Designing a minibinder for a CopG domain protein from Metallosphaera

The target was a CopG domain DNA-binding protein from Metallosphaera, possibly represented here by one domain.

Target sequence: MEIKEFIEGNKKTIILDEDLHRIITFRIDRETNKRLEELSAKLNVTKTKLILNMIMKFLAEDEQRRILILQYPVTINSNSIIGVRVTESLLSMFIEKVPTEYPYTVALRKIVTFYTNDIRENIL

Starting 90-residue minibinder: GKINVTIDLEKAEKIRKSKSIEKRADYVLNEIKKYPGSPEGVFTILMMLSEQGVVPASLIMELVFLVEDDPDGSLEKIKKILLKVYEAQQ

In silico complex, binder last:
């Protein structure tokens, strides 16, 4: 799936389809999921919204910081599975920014683990 | 529905080089206003403006959250934030 974009003269256009969604699933460790649930309750927003904000925050990072986030240590023995409903447009932007050697679900695990455990980040 | 998020690359470059921080802040506000009710559209135009050096990448999510929380009432606050950031860059 690719982002639909084009250039006409001096104008660059990205086409968003806000009605097209996919449900994606990924694994995170139990402790990260517990902290994510605690954050969701504290801020009165869904886990899905928090994760979508984390994806957008990651996209807004500069390249050096994205590399550092993707190096964040994560536990391989995860028993929590999270499903997130994501617009195809946002998912395409995300996949484009993830290095091809990373499955994007692995990148998601690292991103969610990083932002959930770093209380200095404003993800809302 | 489908939303076309469009940046004028030549105009963005002219704004990036402008000495007027007021003009730059107003330009960014006007671009945000093109996508009412669309946080993803606002995010996308801010990302495109950041790629052109008009908006610092570190500011994007704060502006998206402000627009999402209060679409009309946040614009004055967003302008103040932009002016403060641009003033610090001079």
């Amino acid at each position: 799936m690719e982002i639909k974009e084009f250039i006409e003269g001096n104008k660059k256009t990205i086409i968003l389809d806000e009605d097209l969604h996919r449900i994606i699933t990924f694994r995170i460790d139990r402790e990260t999921n517990k902290r994510l649930e605690e954050l969701s309750a504290k801020l009165n927003v869904t886990k899905t919204k928090l994760i979508l904000n984390m994806i957008m925050k990651f996209l807004a990072e500069d390249e050096q910081r994205r590399i550092l986030i993707l190096q964040y240590p994560v536990t391989i023995n995860s028993n929590s599975i999270i499903g997130v409903r994501v617009t195809e447009s946002l998912l395409s932007m995300f996949i484009e920014k993830v290095p091809t050697e990373y499955p994007y679900t692995v990148a998601l695990r690292k991103i969610v683990t990083f932002y959930t455990n770093d209380i200095r980040e404003n993800i809302l | 529905g489908k939303i076309n998020v469009t940046i004028d690359l030549e105009k963005a470059e002219k704004i990036r080089k402008s000495k007027s921080i007021e003009k730059r802040a107003d330009y960014v506000l006007n671009e945000i206003k093109k996508y009412p009710g669309s946080p993803e559209g606002v995010f996308t135009i801010l990302m495109m403006l950041s790629e052109q050096g008009v908006v610092p990448a570190s500011l994007i999510m704060e502006l998206v959250f402000l627009v999402e929380d209060d679409p009309d009432g946040s614009l004055e606050k967003i302008k103040k934030i932009l002016l403060k950031v641009y003033e610090a860059q001079q």

The site combined a target strand, Lys11 to Asp17, with a helical face that included Asn53, Met56, Leu59 and Ala60. The binder's first strand paired with the target strand, while its third and fourth helices covered the neighbouring surface. All structures and binding effects described here were computed, and none was measured. Each round mutated the parent sequence, meaning the best design up to that point.

1. The mutation p.Gly41Asn, in the binder's third helix, gave a large predicted loss and was discarded. Gly41 had only grazed target Leu16 and Glu18, and with asparagine no reliable binding arrangement emerged. There may have been too little room for a side chain.

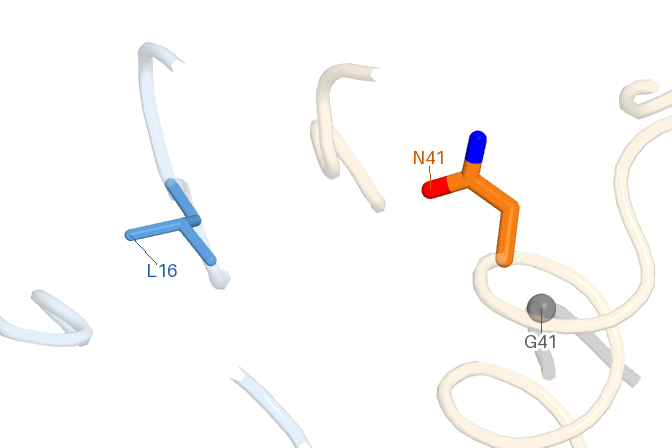
Binder p.Gly41Asn near target Leu16, with the old residue gray, the new side chain orange and the target blue. Here and below, any dashes link polar atoms that lie close in one sampled model; a bond that most other predictions lack is treated as absent in the text.

2. In the same helix, p.Pro39Val was predicted to boost binding greatly and entered the parent sequence. Proline had made no lasting target contact, whereas valine rested against target Met56. The added packing plausibly helped, as might restoring the backbone NH that proline lacks.

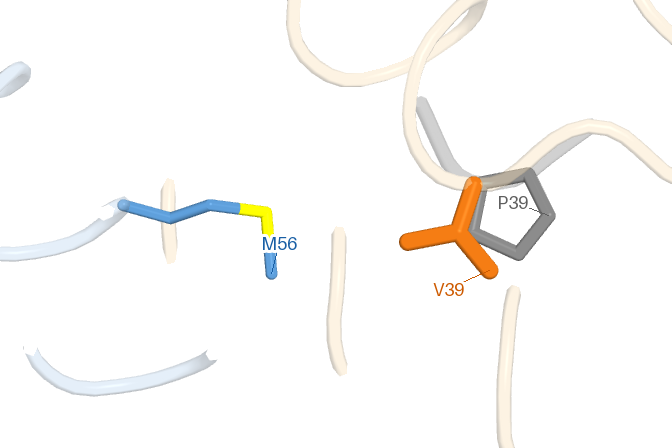
Binder p.Pro39Val with target Met56.

3. With p.Gly37Tyr in a loop and p.Phe65Asn in the fourth helix, the modelled interaction got stronger, and both were kept. Neither residue at 37 engaged the target steadily. Phe65 had lain against target Asn53, Ile123 and Leu124; asparagine retained the Leu124 contact and hydrogen-bonded to Asn53 and the Ile123 backbone. An amide seemed suited to these polar partners, although neither mutation was tested alone.

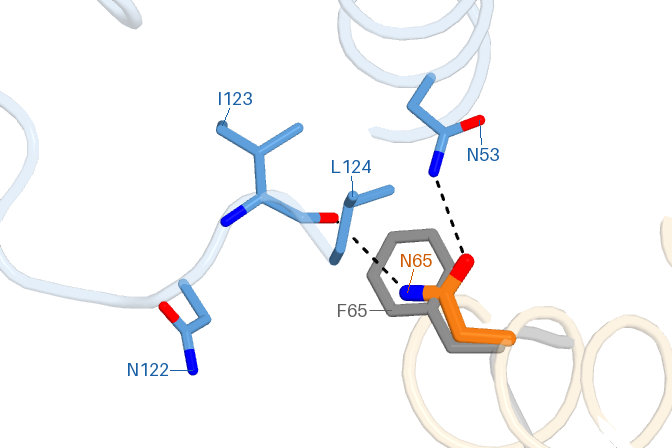
Binder p.Phe65Asn with target Asn53, Asn122, Ile123 and Leu124.

4. The strand mutations p.Ile3Asn and p.Val5Ser were predicted to diminish binding sharply and were dropped. Binder Ile3 and Val5 had formed backbone hydrogen bonds with target Leu16 and Ile14, and packed against Glu18 and Leu16, respectively. Their replacements lost these interactions, and the binder shifted. Together, the two polar residues probably deprived the strand of hydrophobic support.

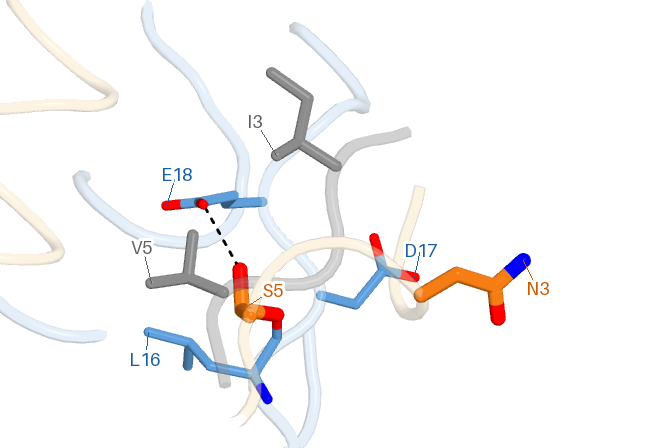
Binder p.Ile3Asn and p.Val5Ser near target Leu16, Asp17 and Glu18, with the old binder overlaid on the new pose.

5. A large predicted loss followed p.Ile60Met in the fourth helix, so isoleucine stayed. Both side chains touched target Ala60, but binder Met47 left target Leu59 and Ala60 and met Met93 instead. The longer, unbranched methionine may have disturbed how the binder's helices sat on this surface.

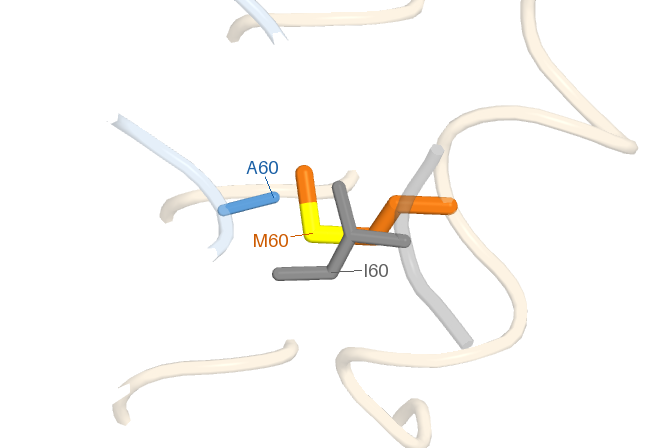
Binder p.Ile60Met with target Ala60.

6. Predicted binding was essentially unchanged by p.Val39Thr, and the parent sequence kept valine. Threonine has a similar branched shape and also packed against target Met56, suggesting that shape mattered more here than a wholly nonpolar side chain.

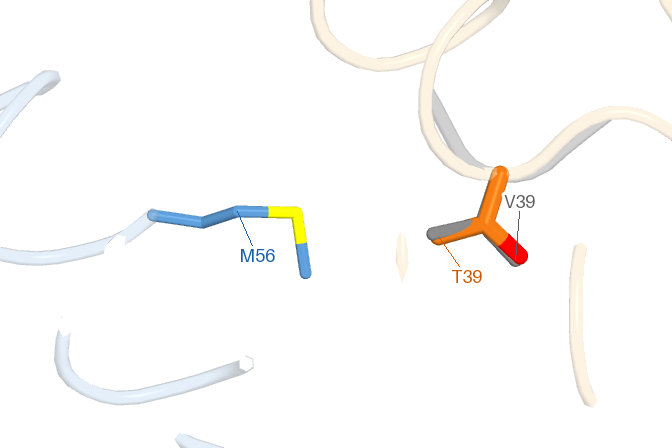
Binder p.Val39Thr with target Met56.

7. The charge reversal p.Glu40Arg, in the third helix, made the modelled interaction much weaker and was rejected. Glutamate had touched and hydrogen-bonded to target Thr87. Arginine lay against target Glu18 and Leu90 instead, and binder Ser38 lost its hydrogen bond to Glu18. The new contacts apparently could not replace those polar links.

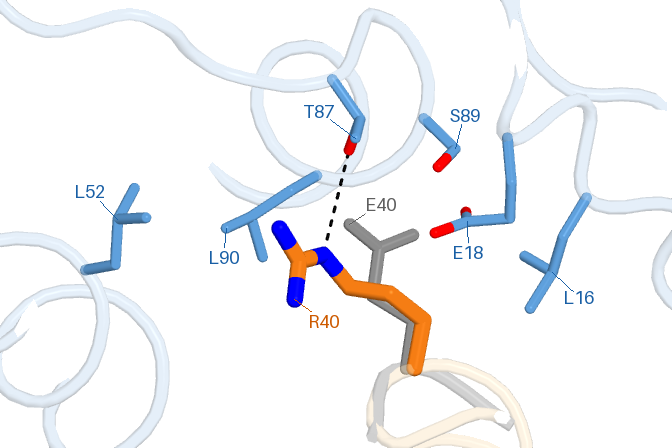
Binder p.Glu40Arg with target Leu16, Glu18, Leu52, Thr87, Ser89 and Leu90.

8. Also in the third helix, p.Ser50Lys left predicted binding about level and was not adopted. Serine had no persistent target partner. Lysine came near the similarly charged target Arg66 without evident cost, perhaps because its flexible tip could remain in water.

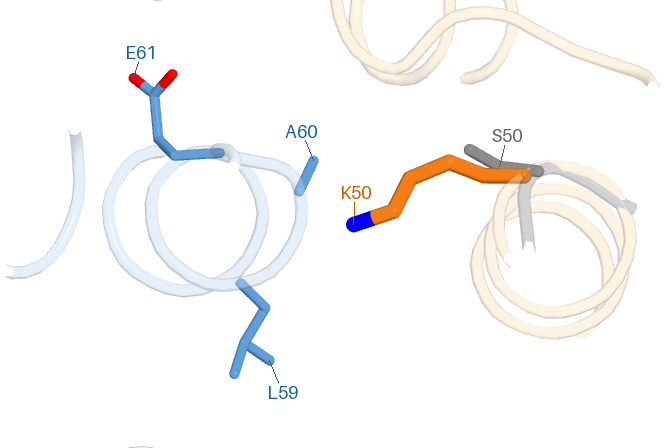
Binder p.Ser50Lys near target Leu59, Ala60 and Glu61.

9. The strand mutation p.Lys2Leu brought no clear predicted gain or loss, and lysine remained. Both residues leaned on target Asp17. Although lysine and aspartate carry opposite charges, that attraction seemed to contribute little here.

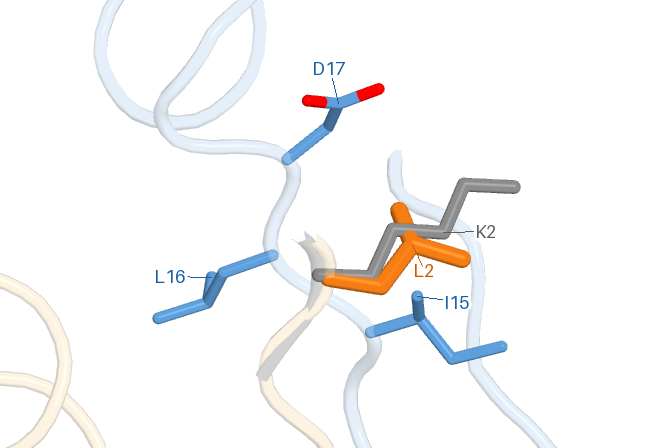
Binder p.Lys2Leu with target Ile15, Leu16 and Asp17.

10. Combining p.Lys11Glu in the first helix with p.Asn65Gln produced a predicted loss, and neither was retained. Binder position 11 had no regular target contact in either form. Glutamine at 65 merely brushed target Asn53, giving up asparagine's hydrogen bonds and its Leu124 contact. The extra methylene may have misplaced the amide, though the charge reversal could also have contributed.

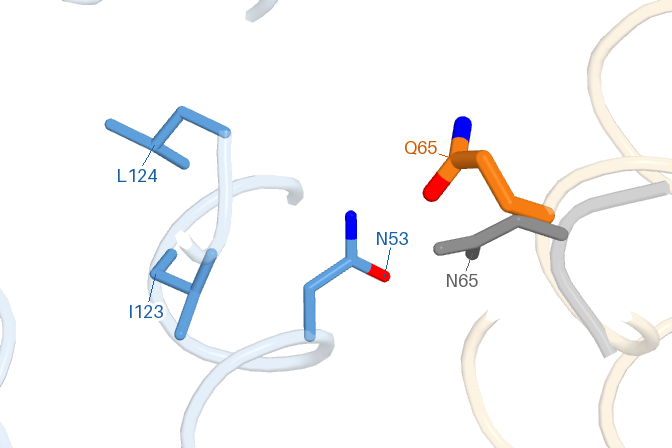
Binder p.Asn65Gln with target Asn53, Ile123 and Leu124.

11. After p.Lys2His, the modelled interaction was about as strong as before, so the parent sequence stood. Histidine preserved the contact with target Asp17 and added one with Ile15. Like leucine earlier, it suggested that this strand position accepted varied chemistry.

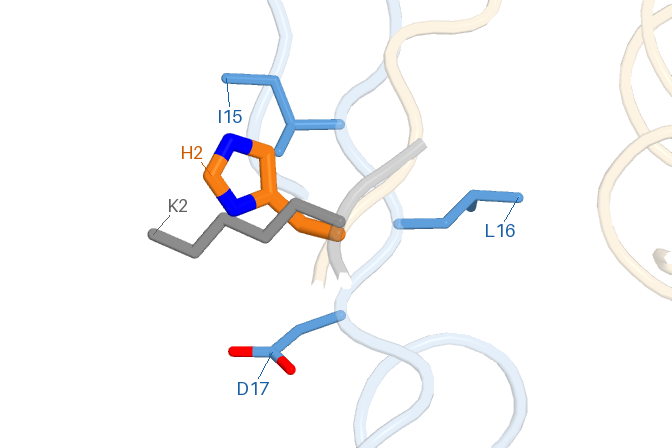
Binder p.Lys2His with target Ile15, Leu16 and Asp17.

12. The pair p.Glu10Thr and p.Met61Asn was predicted to diminish binding heavily and was set aside. In the first helix, threonine still touched target Asn10 but lacked glutamate's hydrogen bond. In the fourth, Met61 had spanned target Asn53, Met56 and Lys57; asparagine kept the latter two contacts and hydrogen-bonded to the Asn53 backbone. However, binder Ile60 lost target Ala60, and binder Asn65 lost target Leu124. Poorer packing, the missing hydrogen bond at Asn10, or both could have been responsible.

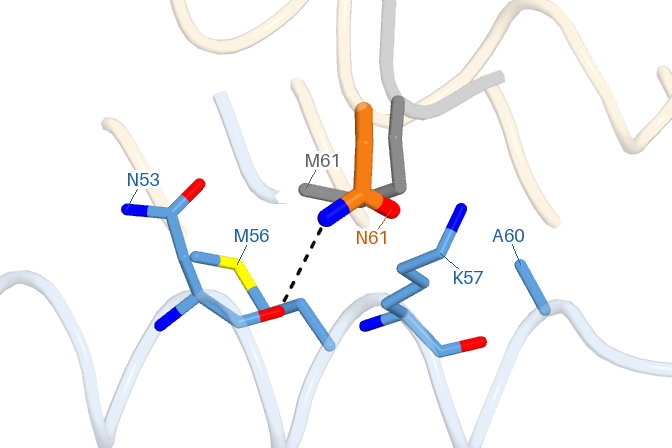
Binder p.Met61Asn with target Asn53, Met56, Lys57 and Ala60.

13. With p.Ile3Leu, predicted binding held roughly steady, and isoleucine was retained. Leucine maintained the backbone hydrogen bond to target Leu16 and packed against that residue rather than Glu18. Either hydrophobic isomer appeared able to support the strand pairing.

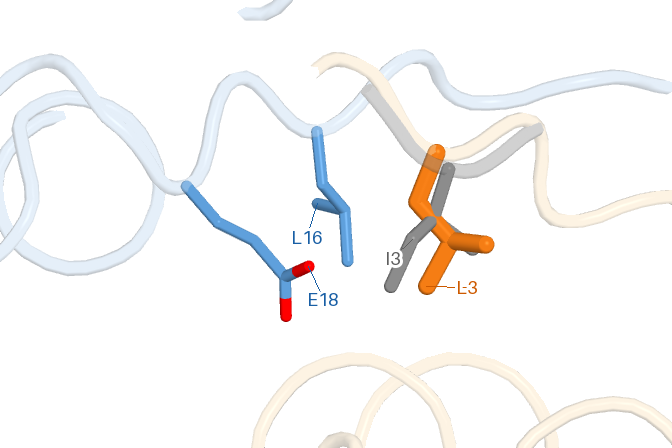
Binder p.Ile3Leu with target Leu16 and Glu18.

14. Together, p.Ile7Arg in the strand and p.Glu51Gln in the third helix caused a large predicted loss and were discarded. Both parent residues had engaged target Lys12, Ile7 through packing and a backbone hydrogen bond, and Glu51 through a salt bridge. Arginine kept isoleucine's contacts but brought positive charge close to the lysine, while neutral glutamine lost the bridge. Either change might have been costly.

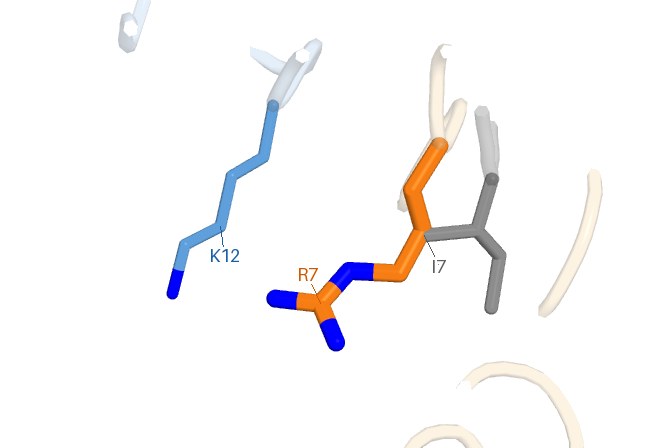
Binder p.Ile7Arg with target Lys12.

15. The modelled interaction got weaker with p.Leu9Gln in the first helix and p.Ala57Ile in the fourth, so neither was carried forward. Glutamine preserved leucine's contacts with target Asn10 and Lys12. Isoleucine pressed against target Ala60, which alanine had only skimmed, while binder Ile60 lost that partner and binder Met47 lost target Leu59. Crowding was a possible cause, but the mutations were not separated.

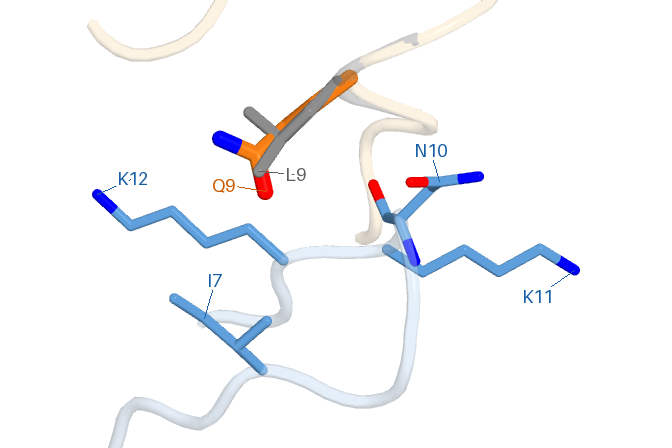
Binder p.Leu9Gln with target Ile7, Asn10, Lys11 and Lys12.

16. The mutations p.Ile7Glu and p.Glu51Asp were predicted to diminish binding greatly and were rejected. Glu7 kept isoleucine's contacts and added a salt bridge to target Lys12, but the shorter Asp51 lost its own, and binder Leu9 stopped packing against that lysine. As in round 14, both Ile7 and the bridge from position 51 were gone, so their contributions could not be distinguished. Opposite charge at position 7 apparently did not compensate.

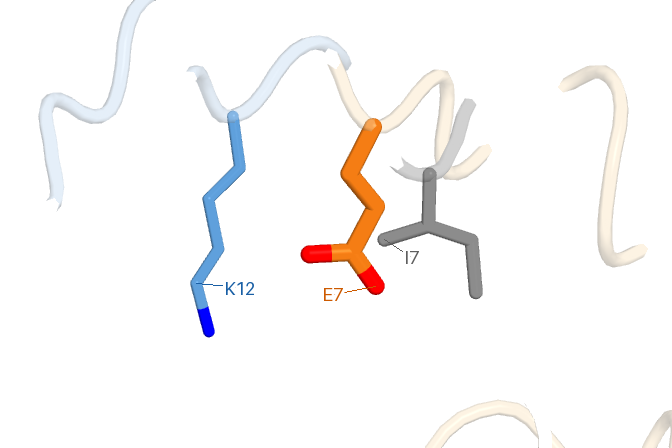
Binder p.Ile7Glu with target Lys12.

The best design overall came from round 3 and carried p.Gly37Tyr, p.Pro39Val and p.Phe65Asn. It showed a large predicted gain over the start, with a confidently modelled interface.

Final sequence: GKINVTIDLEKAEKIRKSKSIEKRADYVLNEIKKYPYSVEGVFTILMMLSEQGVVPASLIMELVNLVEDDPDGSLEKIKKILLKVYEAQQ

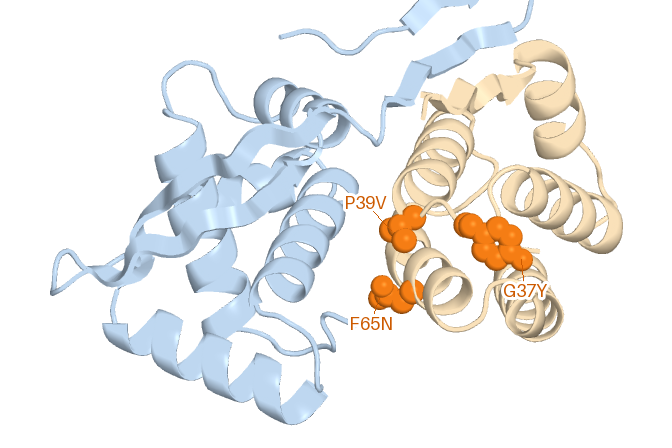
The final complex, with the target pale blue, the binder pale orange and side chains differing from the start as orange spheres.

Against this target, the predictions favored a binder strand paired with target Lys12, Ile14 and Leu16, with hydrophobic side chains at binder positions 3 (isoleucine or leucine), 5 and 7. On the target's helical face, they favored valine or threonine at binder 39 against Met56, isoleucine at 60 against Ala60, and methionine at 61. Binder Phe43 and Met47 also covered this face but were never varied. The preferred polar links ran from binder Glu40 to target Thr87, Glu51 to Lys12, Glu10 to Asn10, and Asn65 to Asn53 and the Ile123 backbone. Binder positions 2 and 50 tolerated the substitutions tried.

The single mutations argued against proline at binder 39, arginine at 40, asparagine in place of Gly41 and methionine at 60. Less certainly, because they came in pairs, other mutations argued against polar residues at 3 and 5, either charge at 7, bulk at 57, and shortening or lengthening the side chains at 51, 61 and 65.